Substitutions in a nanobody against a Chryseobacterium DUF6584 family protein

The target was a DUF6584 family protein from Chryseobacterium.

Target sequence, possibly a single domain: MGTIFYRIEKDLKAGRKKKACDRLRNLINEFPDDLSLRDKLAQIYYDSGFKDEAGKFWILSEPQNFEMKEAIEMYRNSLSYSGNAILKDIVFRGDKTQLSEYAKNILKQLETDSFKKTKHIPDFKRKQREKGN

Starting nanobody, numbered sequentially along the chain: QVQLVESGGGLVQVGGSLRLSCVVSGSIFSESEIGWYRQAPGKRREMVADIQPGDKEFYAGSVKGRFTISRDNAKKTSYLQMNNVKPEDTGVYYCRLANVDEYWGQGTQVTVSS

Predicted complex (target, then binder):
């Protein structure tokens, strides 16, 4: 874990943003419940001018500044504020019980909107939990 | 049932001031995020200002220093004070309330004229 973060920082310092993003995406797949990984990837996208993509990876994070809040709202707007579309795009596969109350509330808001408009709530949680605990 | 009713829109001269109100019924107002958004013809809806349950405020750069968001929990009302308005502030202003659910008002028109 510590070694991979060192490699990510090394790649960023060397200007290898794509490699750093690829490493973060792999970590997010392995640890979908760890929102700090999404926060780091979002920051790289934001710094690169991809505000909508940054908003996608920040959407479950409590905004700490206007930068985050703006990016999240740009992302939501890009999908017409549709809970169904957003859920299908972010494809959260983690265990919701491991999330902060803020993140749980955001997911609940998206699910409520999705059900209200489509009578459906997308479910992407894998049936088999990852090995290792 | 949750309802949001915006009011206070209208015609305002450049450099003038206008105060928008959003009255909320049927929800736990004090624990909700309240946002103000606007949409000009042919443009995407954009966030103007936002106030969190803990009262932290966020402003779009285009309105920072000119607009102030506030709320009165006892009256279940949010206000958007618009000062030194500009032609680019013209649009329909929407109130948004979010907690476990998300709600929008129907909007109020603001038109800035010279």
């Amino acid at each position: 874990m510590g070694t991979i973060f060192y490699r990510i920082e090394k790649d960023l310092k060397a200007g290898r943003k794509k490699k750093a993003c690829d490493r973060l995406r792999n970590l997010i797949n392995e640890f979908p419940d760890d929102l700090s990984l999404r926060d780091k990837l979002a920051q790289i996208y934001y710094d690169s001018g991809f505000k909508d993509e940054a908003g996608k990876f920040w959407i479950l994070s409590e905004p700490q500044n206007f930068e985050m809040k703006e990016a999240i709202e740009m992302y939501r707007n890009s999908l017409s504020y549709s809970g169904n579309a957003i859920l299908k795009d972010i494809v959260f596969r983690g265990d919701k019980t491991q999330l902060s109350e803020y993140a749980k509330n955001i997911l609940k808001q998206l699910e409520t909107d999705s059900f209200k408009k489509t009578k459906h709530i997308p479910d992407f949680k894998r049936k088999q939990r990852e090995k290792g605990n | 049932q949750v309802q949001l009713v915006e009011s206070g829109g209208g015609l305002v001269q450049v450099g003038g001031s206008l105060r928008l109100s959003c009255v909320v019924s049927g929800s736990i107002f004090s624990e909700s995020e309240i946002g103000w958004y606007r949409q000009a013809p042919g443009k995407r809806r954009e966030m103007v200002a936002d106030i969190q349950p803990g009262d932290k405020e966020f402003y779009a750069g285009s309105v920072k220093g000119r607009f102030t968001i506030s709320r009165d929990n006892a009256k279940k009302t949010s206000y958007l004070q618009m000062n030194n308005v500009k032609p680019e502030d013209t649009g329909v202003y929407y109130c948004r309330l979010a907690n476990v659910d998300e709600y929008w008002g129907q909007g109020t028109q603001v038109t800035v004229s010279s």

No assay was performed, and all structures and effects on binding were predicted by a model.

1. The substitution E102A shortened a glutamate in the binder's CDR3 that had formed a salt bridge with target R76. Here E102A raised predicted binding over the starting design and was carried forward. The alanine rested against target Y81, suggesting that a small nonpolar group beside this ring was worth more than the charge pair.

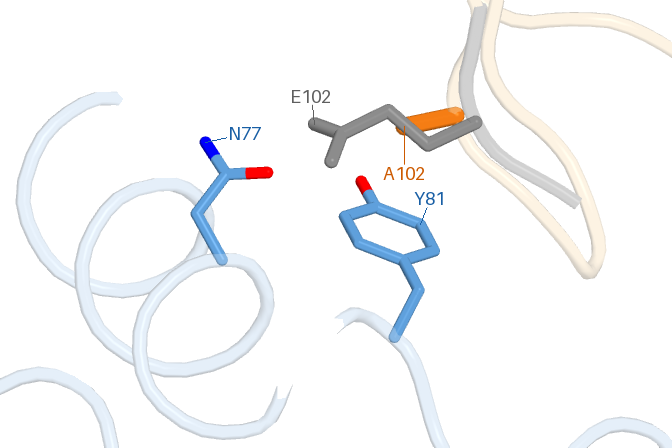
E102A near target N77 and Y81, with the old binder laid onto the new pose, the old side chain gray, the new one orange and target residues blue. Throughout, dashed lines are the polar contacts of just the one model drawn; some don't hold up in repeat predictions, and the text doesn't count them.

2. In CDR2, Q52E placed a negative charge where glutamine had only grazed target K69. Under Q52E, the modelled interface became stronger, and the substitution was kept. The glutamate lay along K69 and formed a salt bridge with it, so the gain probably came from adding a complementary charge with little change in shape.

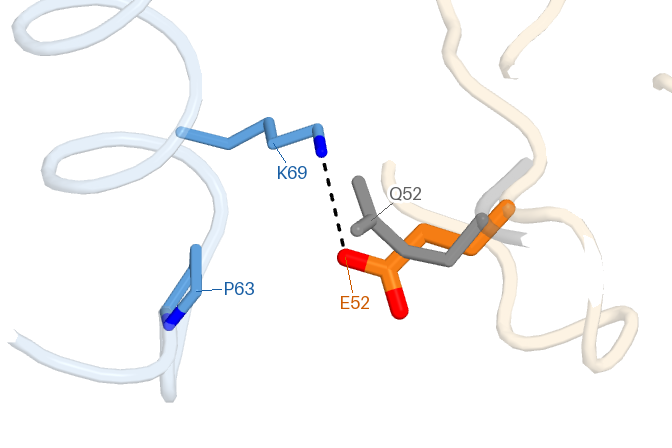
Q52E with target P63 and K69.

3. F58Y added a hydroxyl to a CDR2 ring that lay against target P63, N65, F66 and K69. With F58Y in place, the binder was predicted to bind less well, so F58 stayed. Tyrosine kept those contacts and added a hydrogen bond to the P63 backbone. The contacts did not explain the loss, although stripping water from a hydroxyl can cost more than a new bond repays.

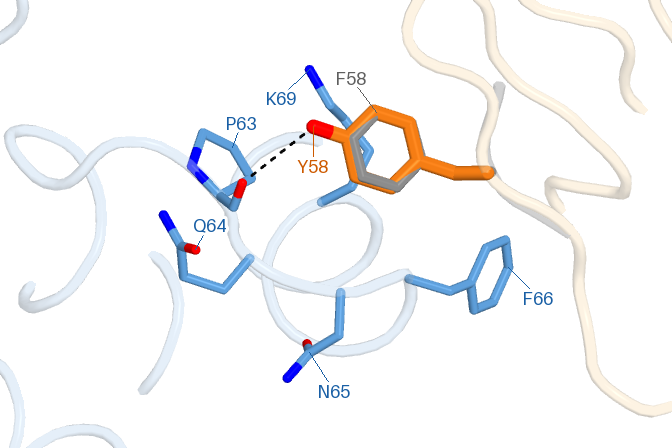
F58Y with target P63, Q64, N65, F66 and K69.

4. E52Y put an aromatic ring in place of the CDR2 glutamate paired with target K69. This variant fell far below the best design so far in predicted binding and was dropped. Tyrosine touched target P63 and K69, but the salt bridge disappeared, as did binder K56's hydrogen bond to P63 and binder M47's contact with target E70. Binder R96 also came near the like-charged target R76. Both lost charge and added bulk may have contributed.

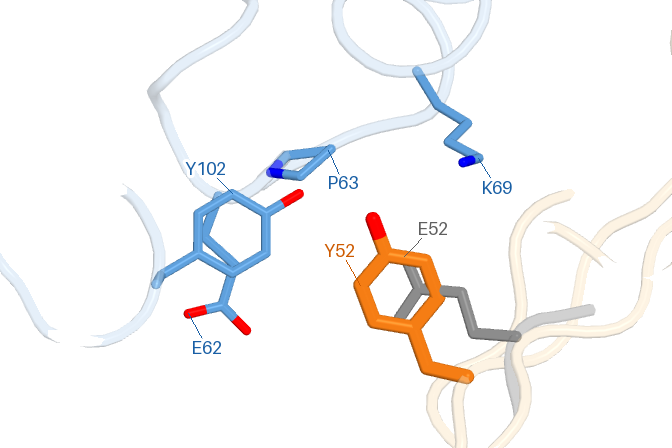
E52Y with target E62, P63, K69 and Y102.

5. A98W greatly enlarged a CDR3 residue that sat against target Y81. Here the substitution kept predicted binding about steady, and A98 was retained. Tryptophan reached target R76, Y81 and Q109, while binder E33 gained a salt bridge with R76 and binder Y37 a hydrogen bond to target E73. The site apparently had room for the ring, but the extra contacts brought no clear benefit.

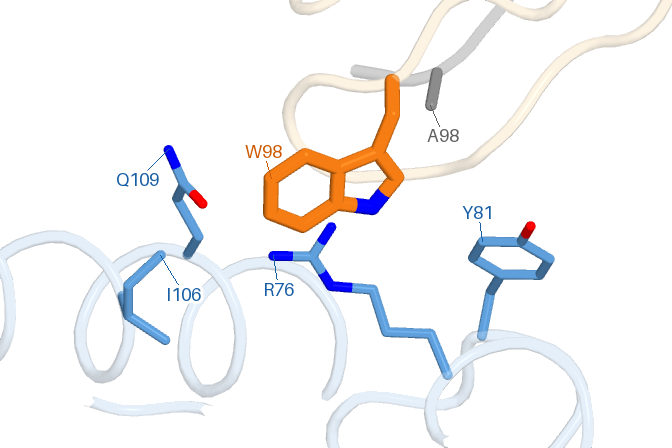
A98W with target R76, Y81, I106 and Q109.

6. D101S removed a CDR3 charge that had paired with target K117 while lying near the like-charged target D113. Under D101S, the computed interface was neither clearly stronger nor weaker, and D101 stayed. Serine only brushed target Y81 and K117. Losing an attraction and a repulsion together may have balanced out, at least for serine in this version of the loop.

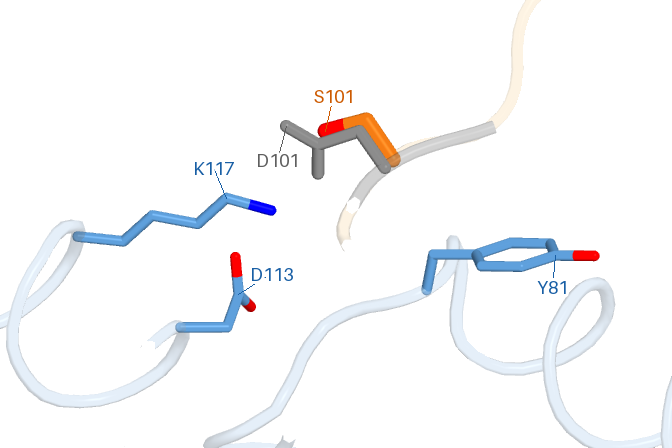
D101S with target Y81, D113 and K117.

7. V100T exchanged a methyl group for a hydroxyl on a CDR3 valine that had pressed against target D113. With V100T in place, the binder was expected to bind better, and this variant became the best design so far. Threonine made only glancing contacts with target R76, Y81, Q109, D113 and K117. None accounted for the gain, though a polar side chain may have suited these largely polar surroundings better.

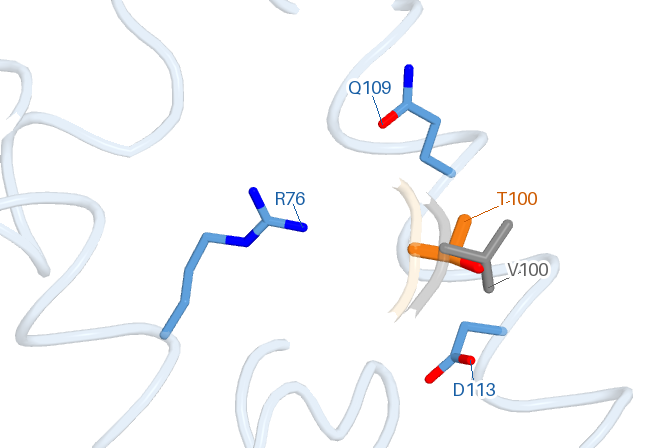
V100T with target R76, Q109 and D113.

8. D101T replaced the CDR3 aspartate that bridged to target K117 near D113, now with T100 beside it. The binder carrying D101T underperformed the best design so far in predicted binding and was set aside. Threonine lost the salt bridge and scarcely reached target Y81. Since serine had been tolerated without that bridge, threonine's branching or the changed neighbor may have mattered.

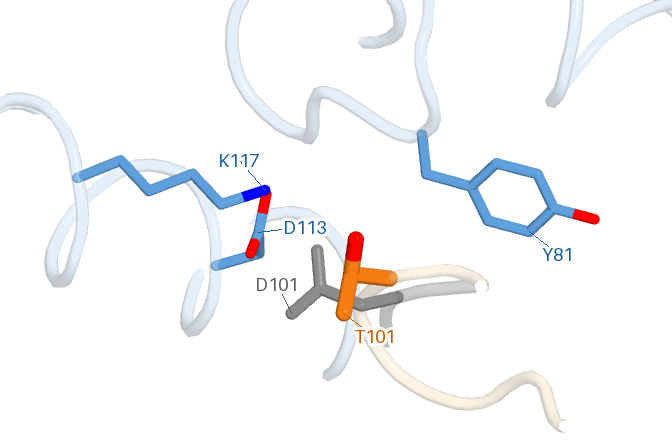
D101T with target Y81, D113 and K117.

9. A102E restored the original CDR3 glutamate where alanine had rested on target Y81. Here the substitution sharply lowered predicted binding, and A102 was kept. Glutamate still touched Y81 and hydrogen-bonded to target N77, without regaining its salt bridge to R76, while binder R96 also settled against Y81. As in the first variant, a long, charged side chain seemed a poor fit beside this ring.

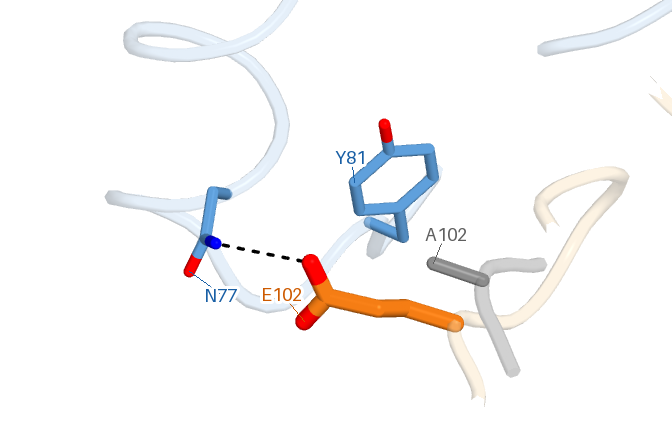
A102E with target N77 and Y81.

10. I34V trimmed a CDR1 residue that had no persistent contact with the target. Under I34V, the modelled interface stayed about as strong, and the substitution was not adopted. Valine also made no lasting contact, so this conservative change probably left the binding surface much as it was.

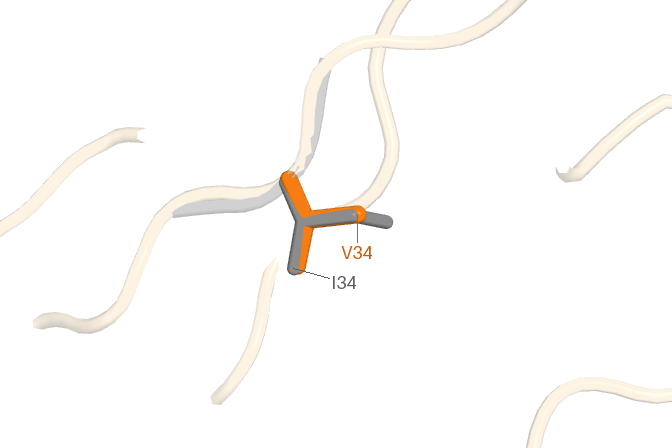
I34V, with no target residue near enough to be drawn.

11. Y59L replaced a CDR2 tyrosine that only skimmed target F66. With Y59L in place, the binder was predicted to bind about equally well, and Y59 remained. Leucine touched F66 just as lightly, suggesting that this peripheral position depended little on the ring or its hydroxyl.

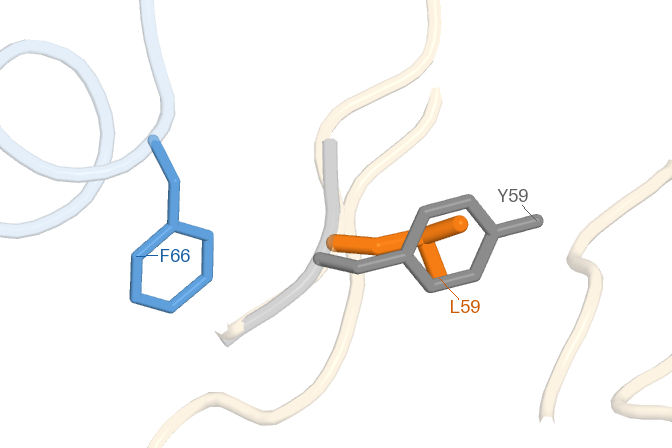
Y59L with target F66.

12. A102V added branched, nonpolar bulk to the CDR3 alanine beside target Y81. This variant trailed the best design so far in computed binding and was discarded. Valine still lay against Y81, and binder D101 gained a salt bridge with target K116. However, binder N99 lost its backbone hydrogen bond to target R76, and binder M47 lost contact with target E70. Together with the glutamate results, this suggested that size mattered at position 102, even without charge.

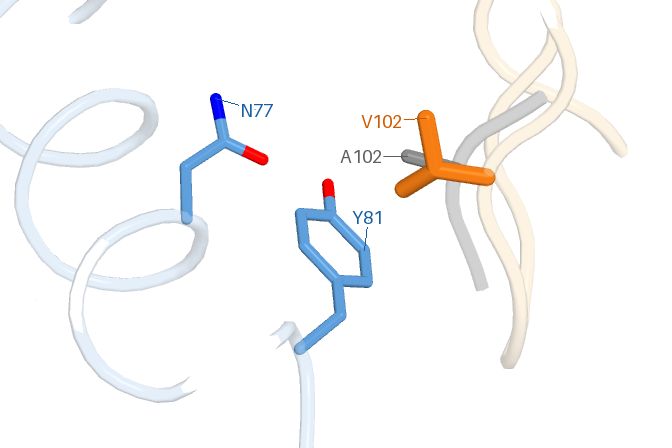
A102V with target N77 and Y81.

13. K56V replaced the CDR2 lysine that donated a hydrogen bond to the backbone of target P63. Here K56V greatly reduced predicted binding, so lysine stayed. Valine made no lasting target contact, and binder E52 no longer lay closely against target K69, although binder R96 gained contact with target Y81. The lysine's reach and amino group probably helped to seat CDR2, and valine offered neither.

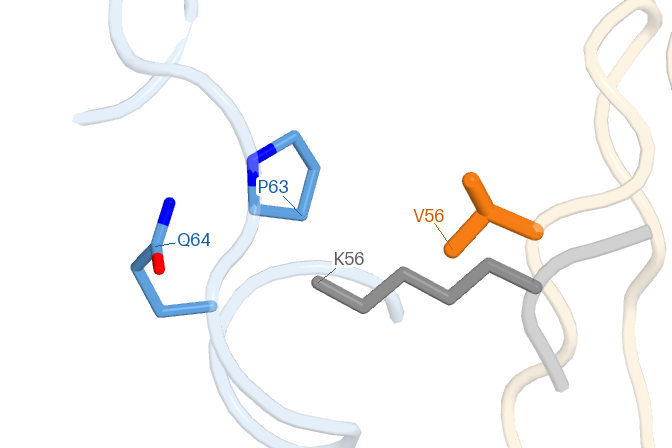
K56V with target P63 and Q64.

14. R96N shortened and neutralized a CDR3 arginine that lay against target E73, formed a salt bridge with it and hydrogen-bonded to target Y81. Under R96N, the predicted interface became much weaker, and the variant was dropped. Asparagine had no stable target contact. Binder M47 also lost target E70, while binder K56 and F58 lost their interactions with target P63, suggesting that the substitution loosened the fit well beyond CDR3.

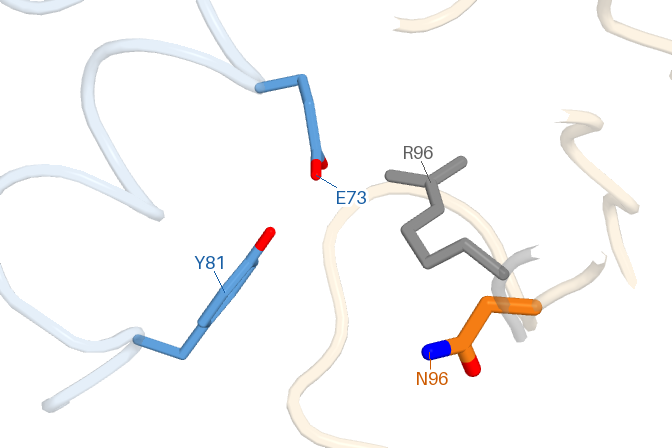
R96N with target E73 and Y81.

15. F58M substituted a flexible chain for the CDR2 ring nestled among target P63, N65, F66 and K69. With F58M in place, the binder was expected to bind far worse, and F58 was retained. The variant could not be placed reliably on the target, so its contacts were unknown. A flat, rigid ring may have been needed to fill this site.

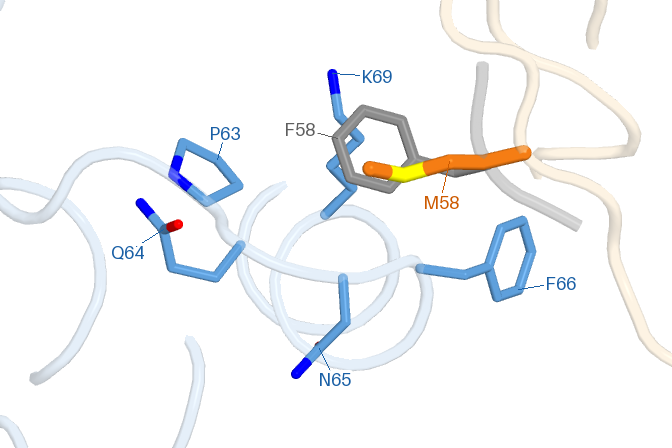
F58M with target P63, Q64, N65, F66 and K69.

16. R96H put an imidazole ring in place of the CDR3 arginine that engaged target E73 and Y81. The binder carrying R96H roughly matched the best design so far in predicted binding, and R96 stayed. Histidine only grazed Y81, while binder T100 gained a backbone hydrogen bond to target K117, which may have compensated. Because histidine also lacked the E73 salt bridge, losing that bridge could not alone explain the asparagine result.

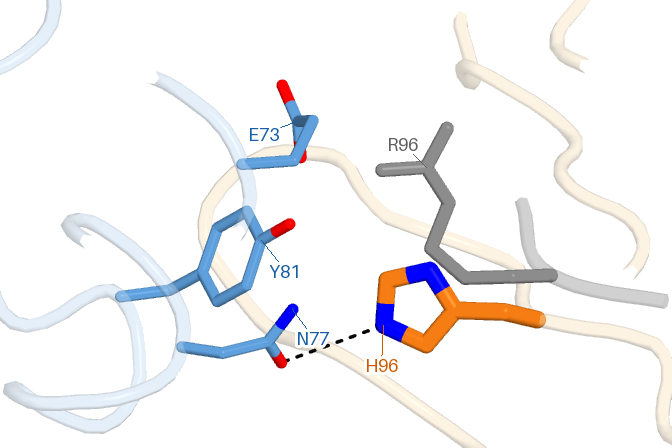
R96H with target E73, N77 and Y81.

17. D101G removed the CDR3 side chain that paired with target K117 near D113. Here the substitution lowered predicted binding and was not kept. Glycine made only faint contact with target Y81. Added loop flexibility may have been costly, or the salt bridge may have mattered more once T100 was present, which would also fit the serine and threonine results.

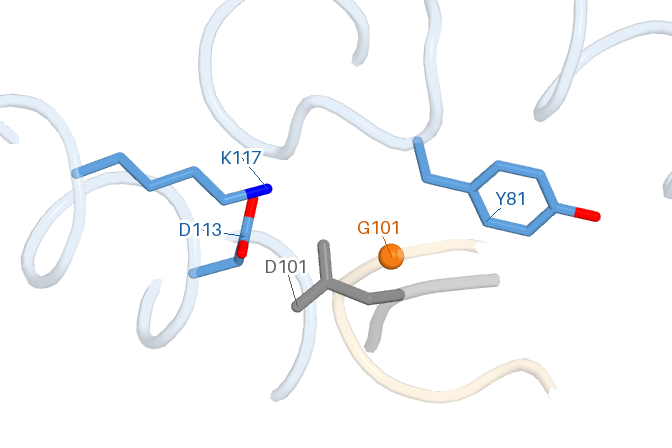
D101G with target Y81, D113 and K117.

The best design overall was variant 7, which combined Q52E, V100T and E102A. Its predicted binding was far better than that of the starting nanobody, and its interface was modelled with moderate confidence.

Final sequence: QVQLVESGGGLVQVGGSLRLSCVVSGSIFSESEIGWYRQAPGKRREMVADIEPGDKEFYAGSVKGRFTISRDNAKKTSYLQMNNVKPEDTGVYYCRLANTDAYWGQGTQVTVSS

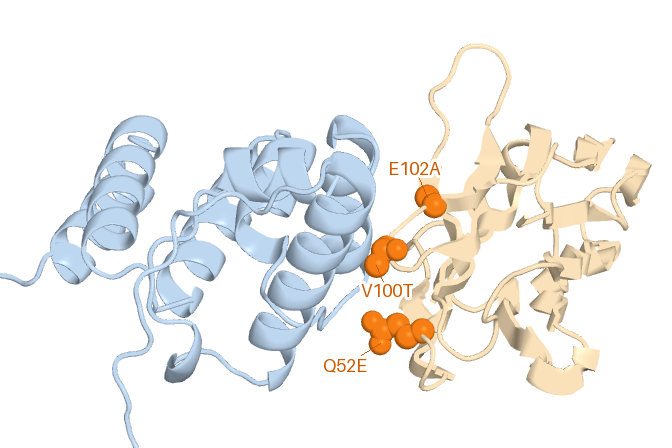
The final complex, with the target pale blue, the binder pale orange and the side chains changed by Q52E, V100T and E102A as orange spheres.

Around target P63 to K69, the predictions favored a binder with phenylalanine at 58, lysine at 56 to reach the P63 backbone, and glutamate at 52, which joined binder E33 and D50 in pairing with K69. Framework residues Y37, M47 and A60 added packing along the target helix from F66 to E73, although they were never varied.

In CDR3, the predictions favored a small alanine at 102 against target Y81 and a polar threonine at 100, with aspartate beside it at 101. Position 96 accepted arginine or histidine. The choices to avoid, as modelled, were tyrosine at 52, valine at 56, tyrosine or methionine at 58, asparagine at 96, threonine or glycine at 101, and glutamate or valine at 102. The substitutions tried at 34, 59 and 98 made little predicted difference, and added contacts alone were a poor guide to improvement.